A methionine on one of the target's helices lay amid the binding site, with leucines and prolines around it and lysines on nearby loops. The target was the type I restriction enzyme HsdR N-terminal domain-containing protein from a Saprospiraceae bacterium, and the binder was a 71-residue minibinder. All structures and binding effects here were predicted, not measured, and may be mistaken.

Target sequence: MFYNTINCMVELDLLSHQSQLRTKQSNGQTYIWDEIRRKWLRLTPEEMVRQLILQFLMESGYSPRLIQVEKKVLYHGLDRRFDIVAYEKELIPFLLIECKSPKVQLNQATFDQIAQYNMSLTVPFLWVSNGKQNFCCQMDYENRSYQFLDHIPVPG

Starting binder sequence: MIEKLAKLSVEELLKEIEKQDPELGPFVNFYLKANPSIKSESAKEKILKEFFSEEELEELEKAYEESLKKQ

Computed backbone of the complex, before any changes:
């Protein structure tokens, strides 16, 4: 158990949403329902985290119409793919989310790497989660830096 | 191969996992319960390999074996 990153993390109980997840069996494989993409996906640990986060967002007041999952976006002629993008009312990108399996250890160094990878996107908030650890920051593109938050922002 | 871990009940397996990482257990529990057909040792091992690397499973097996020797 790592203690050194406690002050950088948001405390969330994402597993409280597990009763809202839909699963099914087919041909010896387990699938999980994605309400945003409206399809069944093979259940993996990372997909489980993504679906818990989607339930959290909808319970927090994000409209499903303002959430996109595994979206390809052209930015300066380059294809970029995001795990989850949440938008403000006027379809302005607001929160970018990167999902990892719960077995993947997160710390400030791994967060820095993900934040640097996403510096070209101008989305004001970034959340990286493995389901049990949650890092969220406000991006500062002018200074190529960020500040950690103690909560997940909601548009408003 | 995780020969001894695969013979454990789901409850026993979760206890062994939680000894190494207490916060991981509830996530593994959901994953295992979403796969209700895990009755055979090979099915259980296949499902666990979606969650853990082979190296991680071998390390967990060794830790379990060591705990048996202390009894």
């Amino acid at each position: 158990m790592f203690y050194n990153t406690i002050n950088c993390m948001v405390e969330l109980d994402l597993l409280s949403h597990q009763s809202q997840l839909r699963t099914k069996q087919s041909n010896g494989q387990t699938y999980i329902w994605d309400e945003i993409r409206r399809k069944w996906l093979r259940l993996t640990p990372e997909e489980m985290v993504r679906q818990l986060i989607l339930q959290f967002l909808m319970e927090s007041g994000y409209s499903p119409r303002l959430i996109q999952v595994e979206k390809k976006v052209l930015y300066h002629g380059l294809d970029r793919r995001f795990d989850i993008v949440a938008y403000e009312k006027e379809l302005i990108p607001f929160l970018l989310i990167e999902c990892k399996s719960p077995k993947v250890q997160l710390n400030q160094a791994t967060f820095d790497q993900i934040a640097q990878y996403n510096m070209s996107l101008t989305v004001p908030f970034l959340w990286v989660s493995n389901g049990k650890q949650n890092f969220c920051c406000q991006m500062d593109y002018e200074n190529r830096s960020y500040q950690f938050l103690d909560h997940i922002p909601v548009p408003g | 191969m995780i020969e001894k871990l695969a013979k454990l009940s789901v409850e026993e397996l979760l206890k062994e996992i939680e000894k190494q990482d207490p916060e991981l257990g509830p996530f593994v529990n959901f994953y295992l319960k979403a796969n209700p057909s895990i009755k055979s040792e090979s099915a259980k091992e296949k499902i666990l390999k979606e969650f853990f690397s082979e190296e991680e499973l071998e390390e967990l097996e060794k830790a379990y074996e060591e705990s048996l020797k202390k009894q």

In the starting model, the binder's third helix supplied most of the interface. Its F27 lay against the target's L15, M48, P102, G131 and K132, and its L24, F30 and Y31 covered neighboring surface. F51, on the binder's fourth helix, rested on the target's P45 and P102, while binder D21 formed a salt bridge with target K132. Each mutant was built on the best design so far, called the current lead, and compared with it.

The first mutant, F51K, was predicted to bind far more weakly than the current lead, the starting design. The phenylalanine had covered the target's P45 and P102, whose rings offer good nonpolar surfaces to an aromatic side chain. With lysine there, the binder could not be placed reliably. A charged, flexible chain was probably a poor substitute for a flat ring.

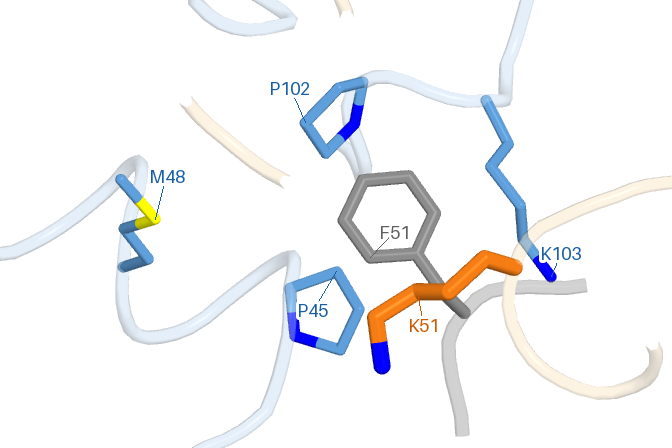
F51K near the target's P45, M48, P102 and K103, with the old side chain in gray, the new one in orange and target residues in blue. Throughout, dashed lines are the polar contacts of just the one model drawn; the text follows the consensus of the predictions, so the two can differ.

With P26Y in place, the binder appeared in the model to fall far short of the current lead. P26, early in the third helix, had only grazed the target's L15, and the tyrosine mutant gave no trustworthy complex. That light contact did not explain so large a loss, although proline often suits the first turn of a helix and may have helped shape this one.

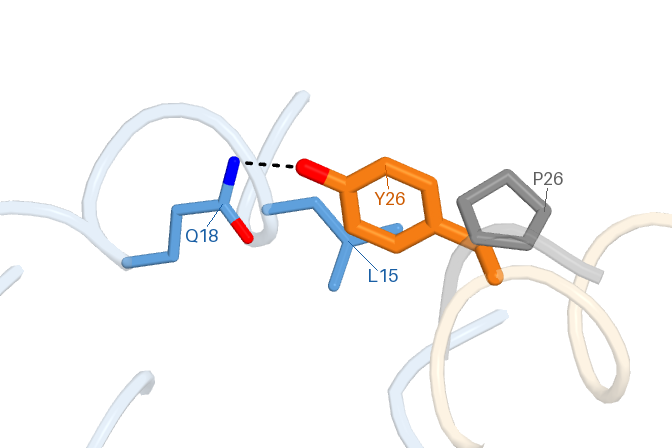
P26Y beside the target's L15 and Q18.

With E23I applied, predicted binding was reduced. E23, in the loop before the third helix, had just brushed the target's K132. Isoleucine settled against that lysine, but the salt bridge from binder D21 disappeared. Removing an acid near a positive charge may have cost more than the new nonpolar contact returned.

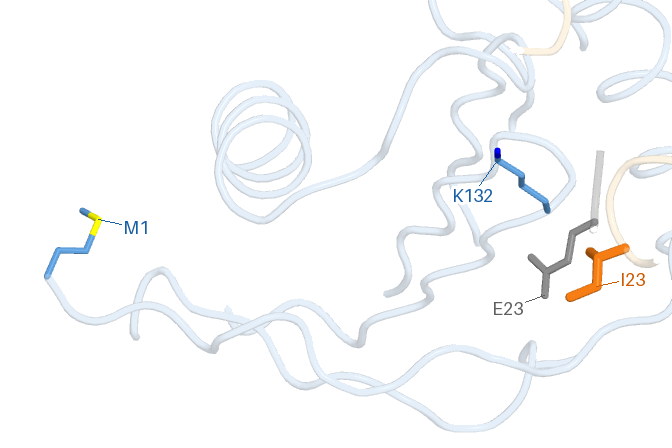
E23I with the target's M1 and K132.

Following L24W, the target was expected to be bound less well than by the current lead. Leucine had touched the target's P102, and tryptophan extended over G131 and K132 too. Binder F51 gained contact with M48, but F27 lost P102. The bulky indole plausibly crowded its neighbor, so covering more surface did not give a better fit.

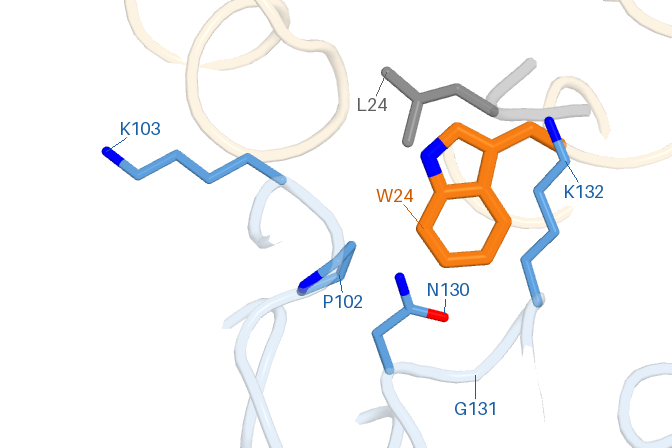
L24W among the target's P102, K103, N130, G131 and K132.

F51L came out weaker than the current lead in the prediction. Leucine held on to the target's P45 but no longer reached P102. New contacts elsewhere, from binder F30 to T23 and L43 and from binder E56 to K103, did not make up the difference. Nonpolar character alone seemed insufficient at position 51, where the ring's size and shape probably mattered too.

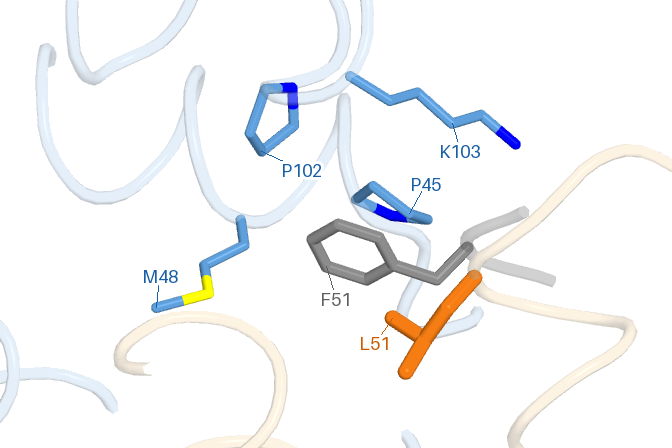
F51L facing the target's P45, M48, P102 and K103.

Carrying both F27I and F52W, the binder appeared to underperform the current lead by a wide predicted margin. Isoleucine retained the target's L15 and M48 but lost P102, G131 and K132. Tryptophan, in the loop after the fourth helix, merely skimmed K103 and K132, much as F52 had skimmed K103. Binder F51 gained a backbone hydrogen bond with K103, and the D21 salt bridge broke. The shorter reach at position 27 was a likely cause, but the two changes could not be separated.

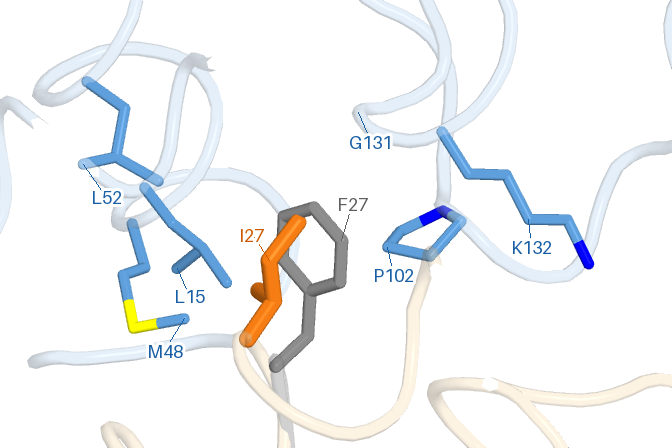
F27I with the target's L15, M48, L52, P102, G131 and K132.

With F51T applied, computed binding fell sharply. Threonine left both target prolines and instead made a backbone-to-backbone hydrogen bond with K103. Binder L24 and F30 picked up contacts, while D21 and F27 both lost the target's K132. As with lysine and leucine, giving up the ring was unfavorable, and a bond that needs no particular side chain apparently could not replace it.

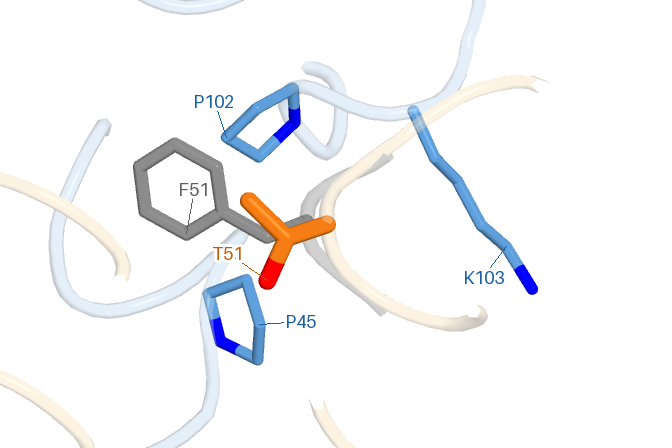
F51T near the target's P45, P102 and K103, with the old binder laid onto the new pose.

Following F27Q and F51M together, the model had the target bound far worse than by the current lead. Methionine preserved the contacts with the target's P45 and P102 and added a backbone hydrogen bond with K103. Glutamine, like isoleucine before it, reached only L15 and M48, and it brought a polar amide to those greasy side chains. Binder E56 gained a salt bridge with K132. Either change, or both, could have caused the drop.

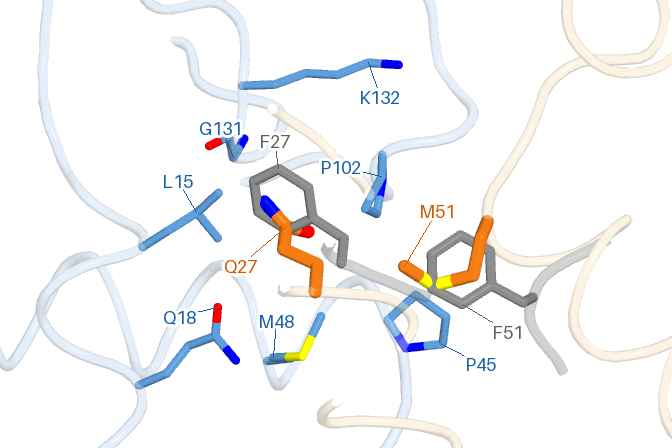
F27Q and F51M with target residues including L15, P45, M48, P102 and K132.

L24E was predicted to be much weaker than the current lead. Glutamate stayed against the target's P102 and formed a salt bridge with K132, but binder D21 lost its own bridge to that lysine. One ion pair had simply replaced another, probably at the price of partly burying a charge beside a proline. The starting design therefore remained the current lead.

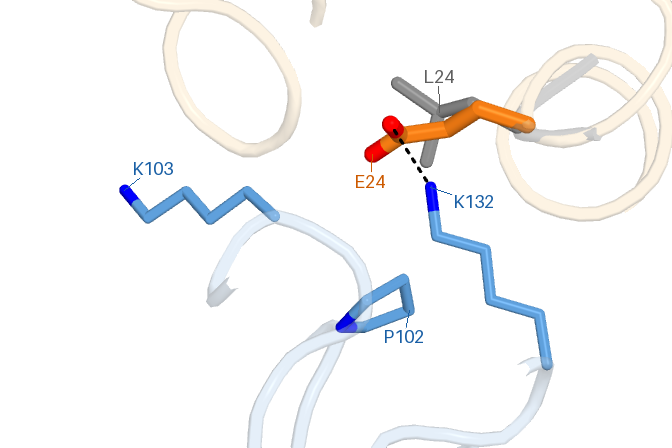
L24E next to the target's P102, K103 and K132.

With L24M and P36R in place, the binder was modelled to outbind the current lead. Methionine kept the target's P102 and also lay along K132. Arginine, in the loop after the third helix, made only glancing contact with the target's Q25, on which proline had rested. Binder F30 and A34 gained T23, while A34 lost its hydrogen bond to Q25 and F51 lost P102. This comparison alone could not apportion the credit, and both changes were carried forward in the new lead.

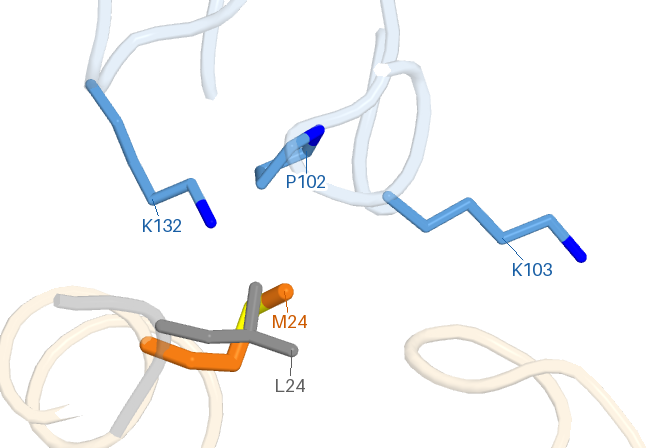
L24M alongside the target's P102, K103 and K132.

With R36P applied, predicted binding was enhanced. The restored proline again sat against the target's Q25, and its rigidity may have steadied the loop. This mutant became the current lead. Because it differed from the start only by L24M, it also showed that methionine had supplied the earlier gain and arginine had been a drag. Slim, flexible and uncharged, methionine could presumably follow the hydrocarbon stem of K132 without tryptophan's bulk or glutamate's charge.

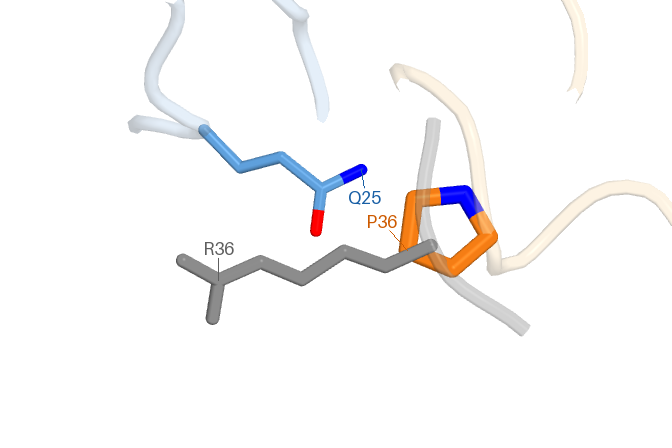
R36P beside the target's Q25.

Following E65K, the target was expected to be bound about as well as by the current lead. Position 65, on the binder's fifth helix, made no lasting contact with the target as either glutamate or lysine. Reversing a charge away from the interface evidently mattered little, and the change was not kept.

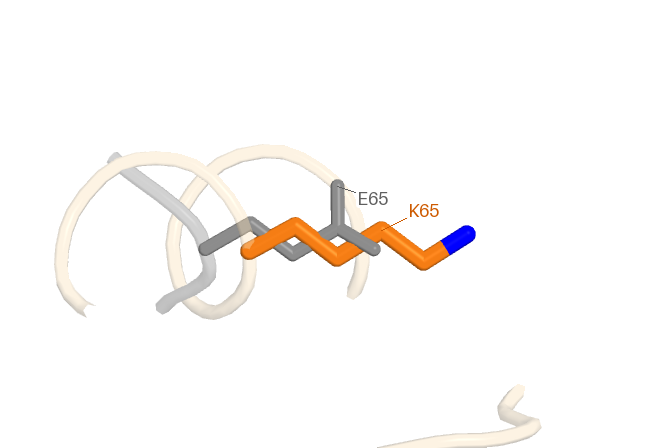
E65K, with no target residue close enough to be drawn.

K49D was computed to be far weaker than the current lead. The backbone of K49, on the fourth helix, had hydrogen-bonded to the target's K103, which aspartate scarcely met. Despite small gains elsewhere, binder M24 lost K132, F30 lost T23 and Y31 lost T44. Because the lost bond came from the backbone, the effect was probably indirect: aspartate is a poor helix former and may have shifted this part of the binder.

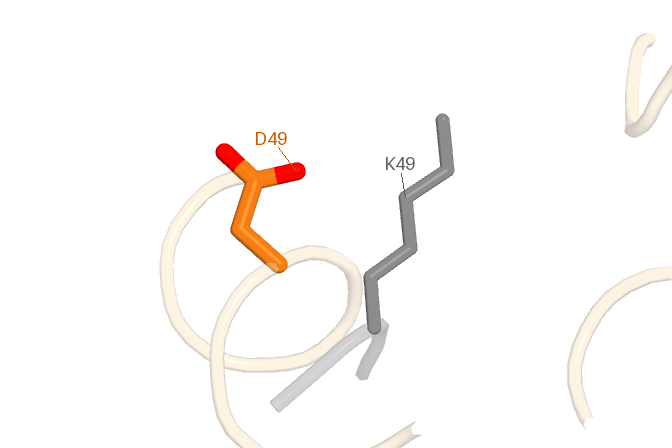
K49D, shown without target residues because none was near enough.

With F27E and N35Q in place, the binder appeared in the prediction to trail the current lead badly. F27 had stretched from the target's L15 and M48 to its loops, and N35, just past the third helix, had hydrogen-bonded to the target's T30. No dependable arrangement emerged for the mutant. An acid in so nonpolar a spot was the obvious suspect, though lengthening the amide at position 35 may have contributed.

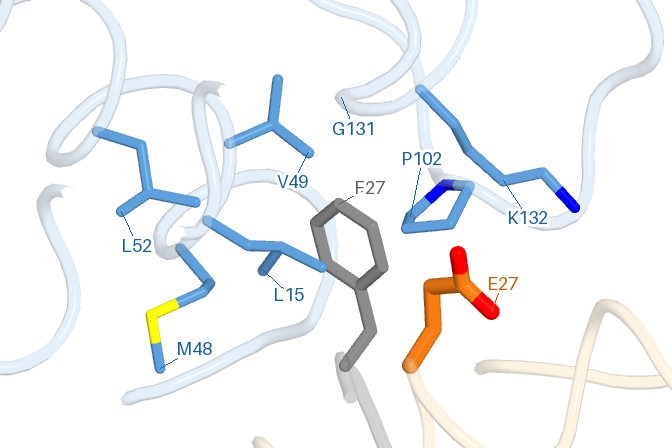
F27E amid target residues including L15, M48, L52, P102 and K132.

With Y31R and F51T applied, modelled binding was greatly reduced. Y31 had covered the target's L43, T44 and P45, and F51 had also touched P45. Without these two rings, the complex could not be modelled with any certainty. F51T had already been very damaging alone in the starting design, so the cost of arginine itself remained unknown.

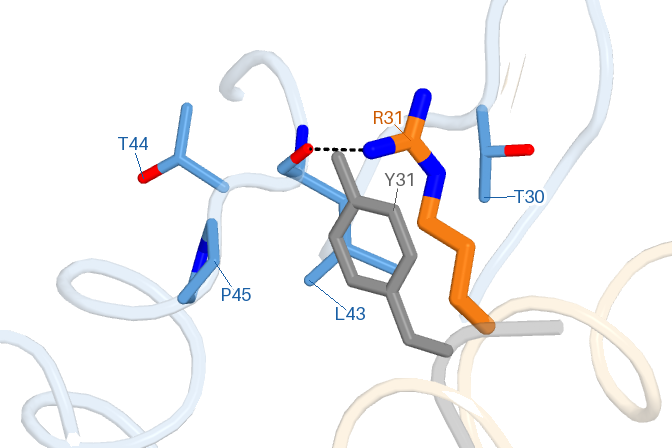
Y31R near the target's T30, L43, T44 and P45.

Following F30L, the target was predicted to be bound better than by the current lead. In that lead, phenylalanine had touched the target's L21, T23 and M48. Leucine kept M48 and exchanged the others for the helical residues Q18 and L52. Binder Y31 and F51 both gained M48, and F51 recovered P102, although P36 left Q25. The smaller side chain probably let the neighboring rings close in around the target's methionine, and the change was kept.

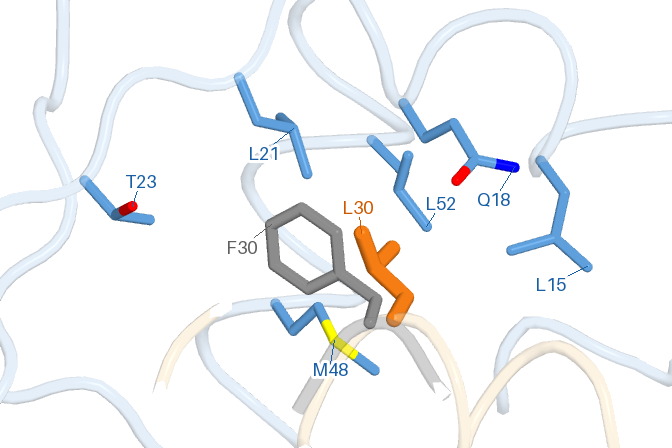
F30L with the target's L15, Q18, L21, T23, M48 and L52.

That mutant was the best design overall. It differed from the start only by L24M and F30L, yet was predicted to bind far better, with a confidently modelled interface.

Final binder sequence: MIEKLAKLSVEELLKEIEKQDPEMGPFVNLYLKANPSIKSESAKEKILKEFFSEEELEELEKAYEESLKKQ

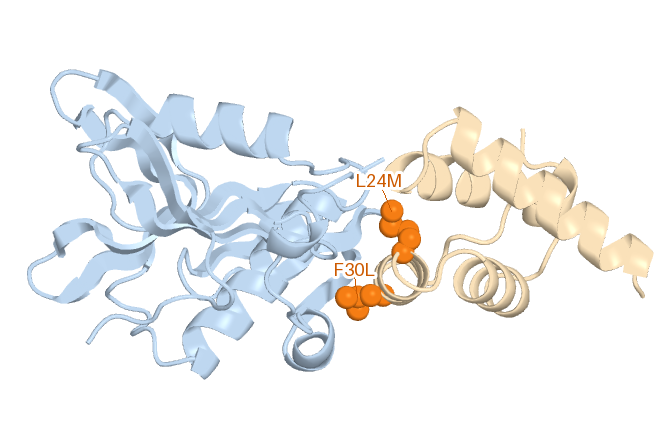
The final complex, with the target in pale blue, the binder in pale orange and the side chains that differ from the start as orange spheres.

For this target, the predictions favored a closely fitted nonpolar face around its M48, P45 and P102. On the binder, that meant phenylalanine at 51, where every single replacement fared worse, and leucine at 30, against the target's Q18, M48 and L52. It also meant methionine at 24, along P102 and K132. F27 spanned the site from L15 to K132, and Y31 covered L43 to P45 while hydrogen-bonding to the backbone of L43. Both rings looked worth keeping, though they were replaced only in double mutants.

Around that core, the predictions favored retaining the binder's E23, P26, P36 and K49, and the final model had hydrogen bonds from A34 to the target's Q25 and T30, from N35 to T30 and from K49 to K103. They argued against charges on the nonpolar face, large aromatics at 24 or 26, and added hydrogen bonds or salt bridges that came at the expense of a close fit.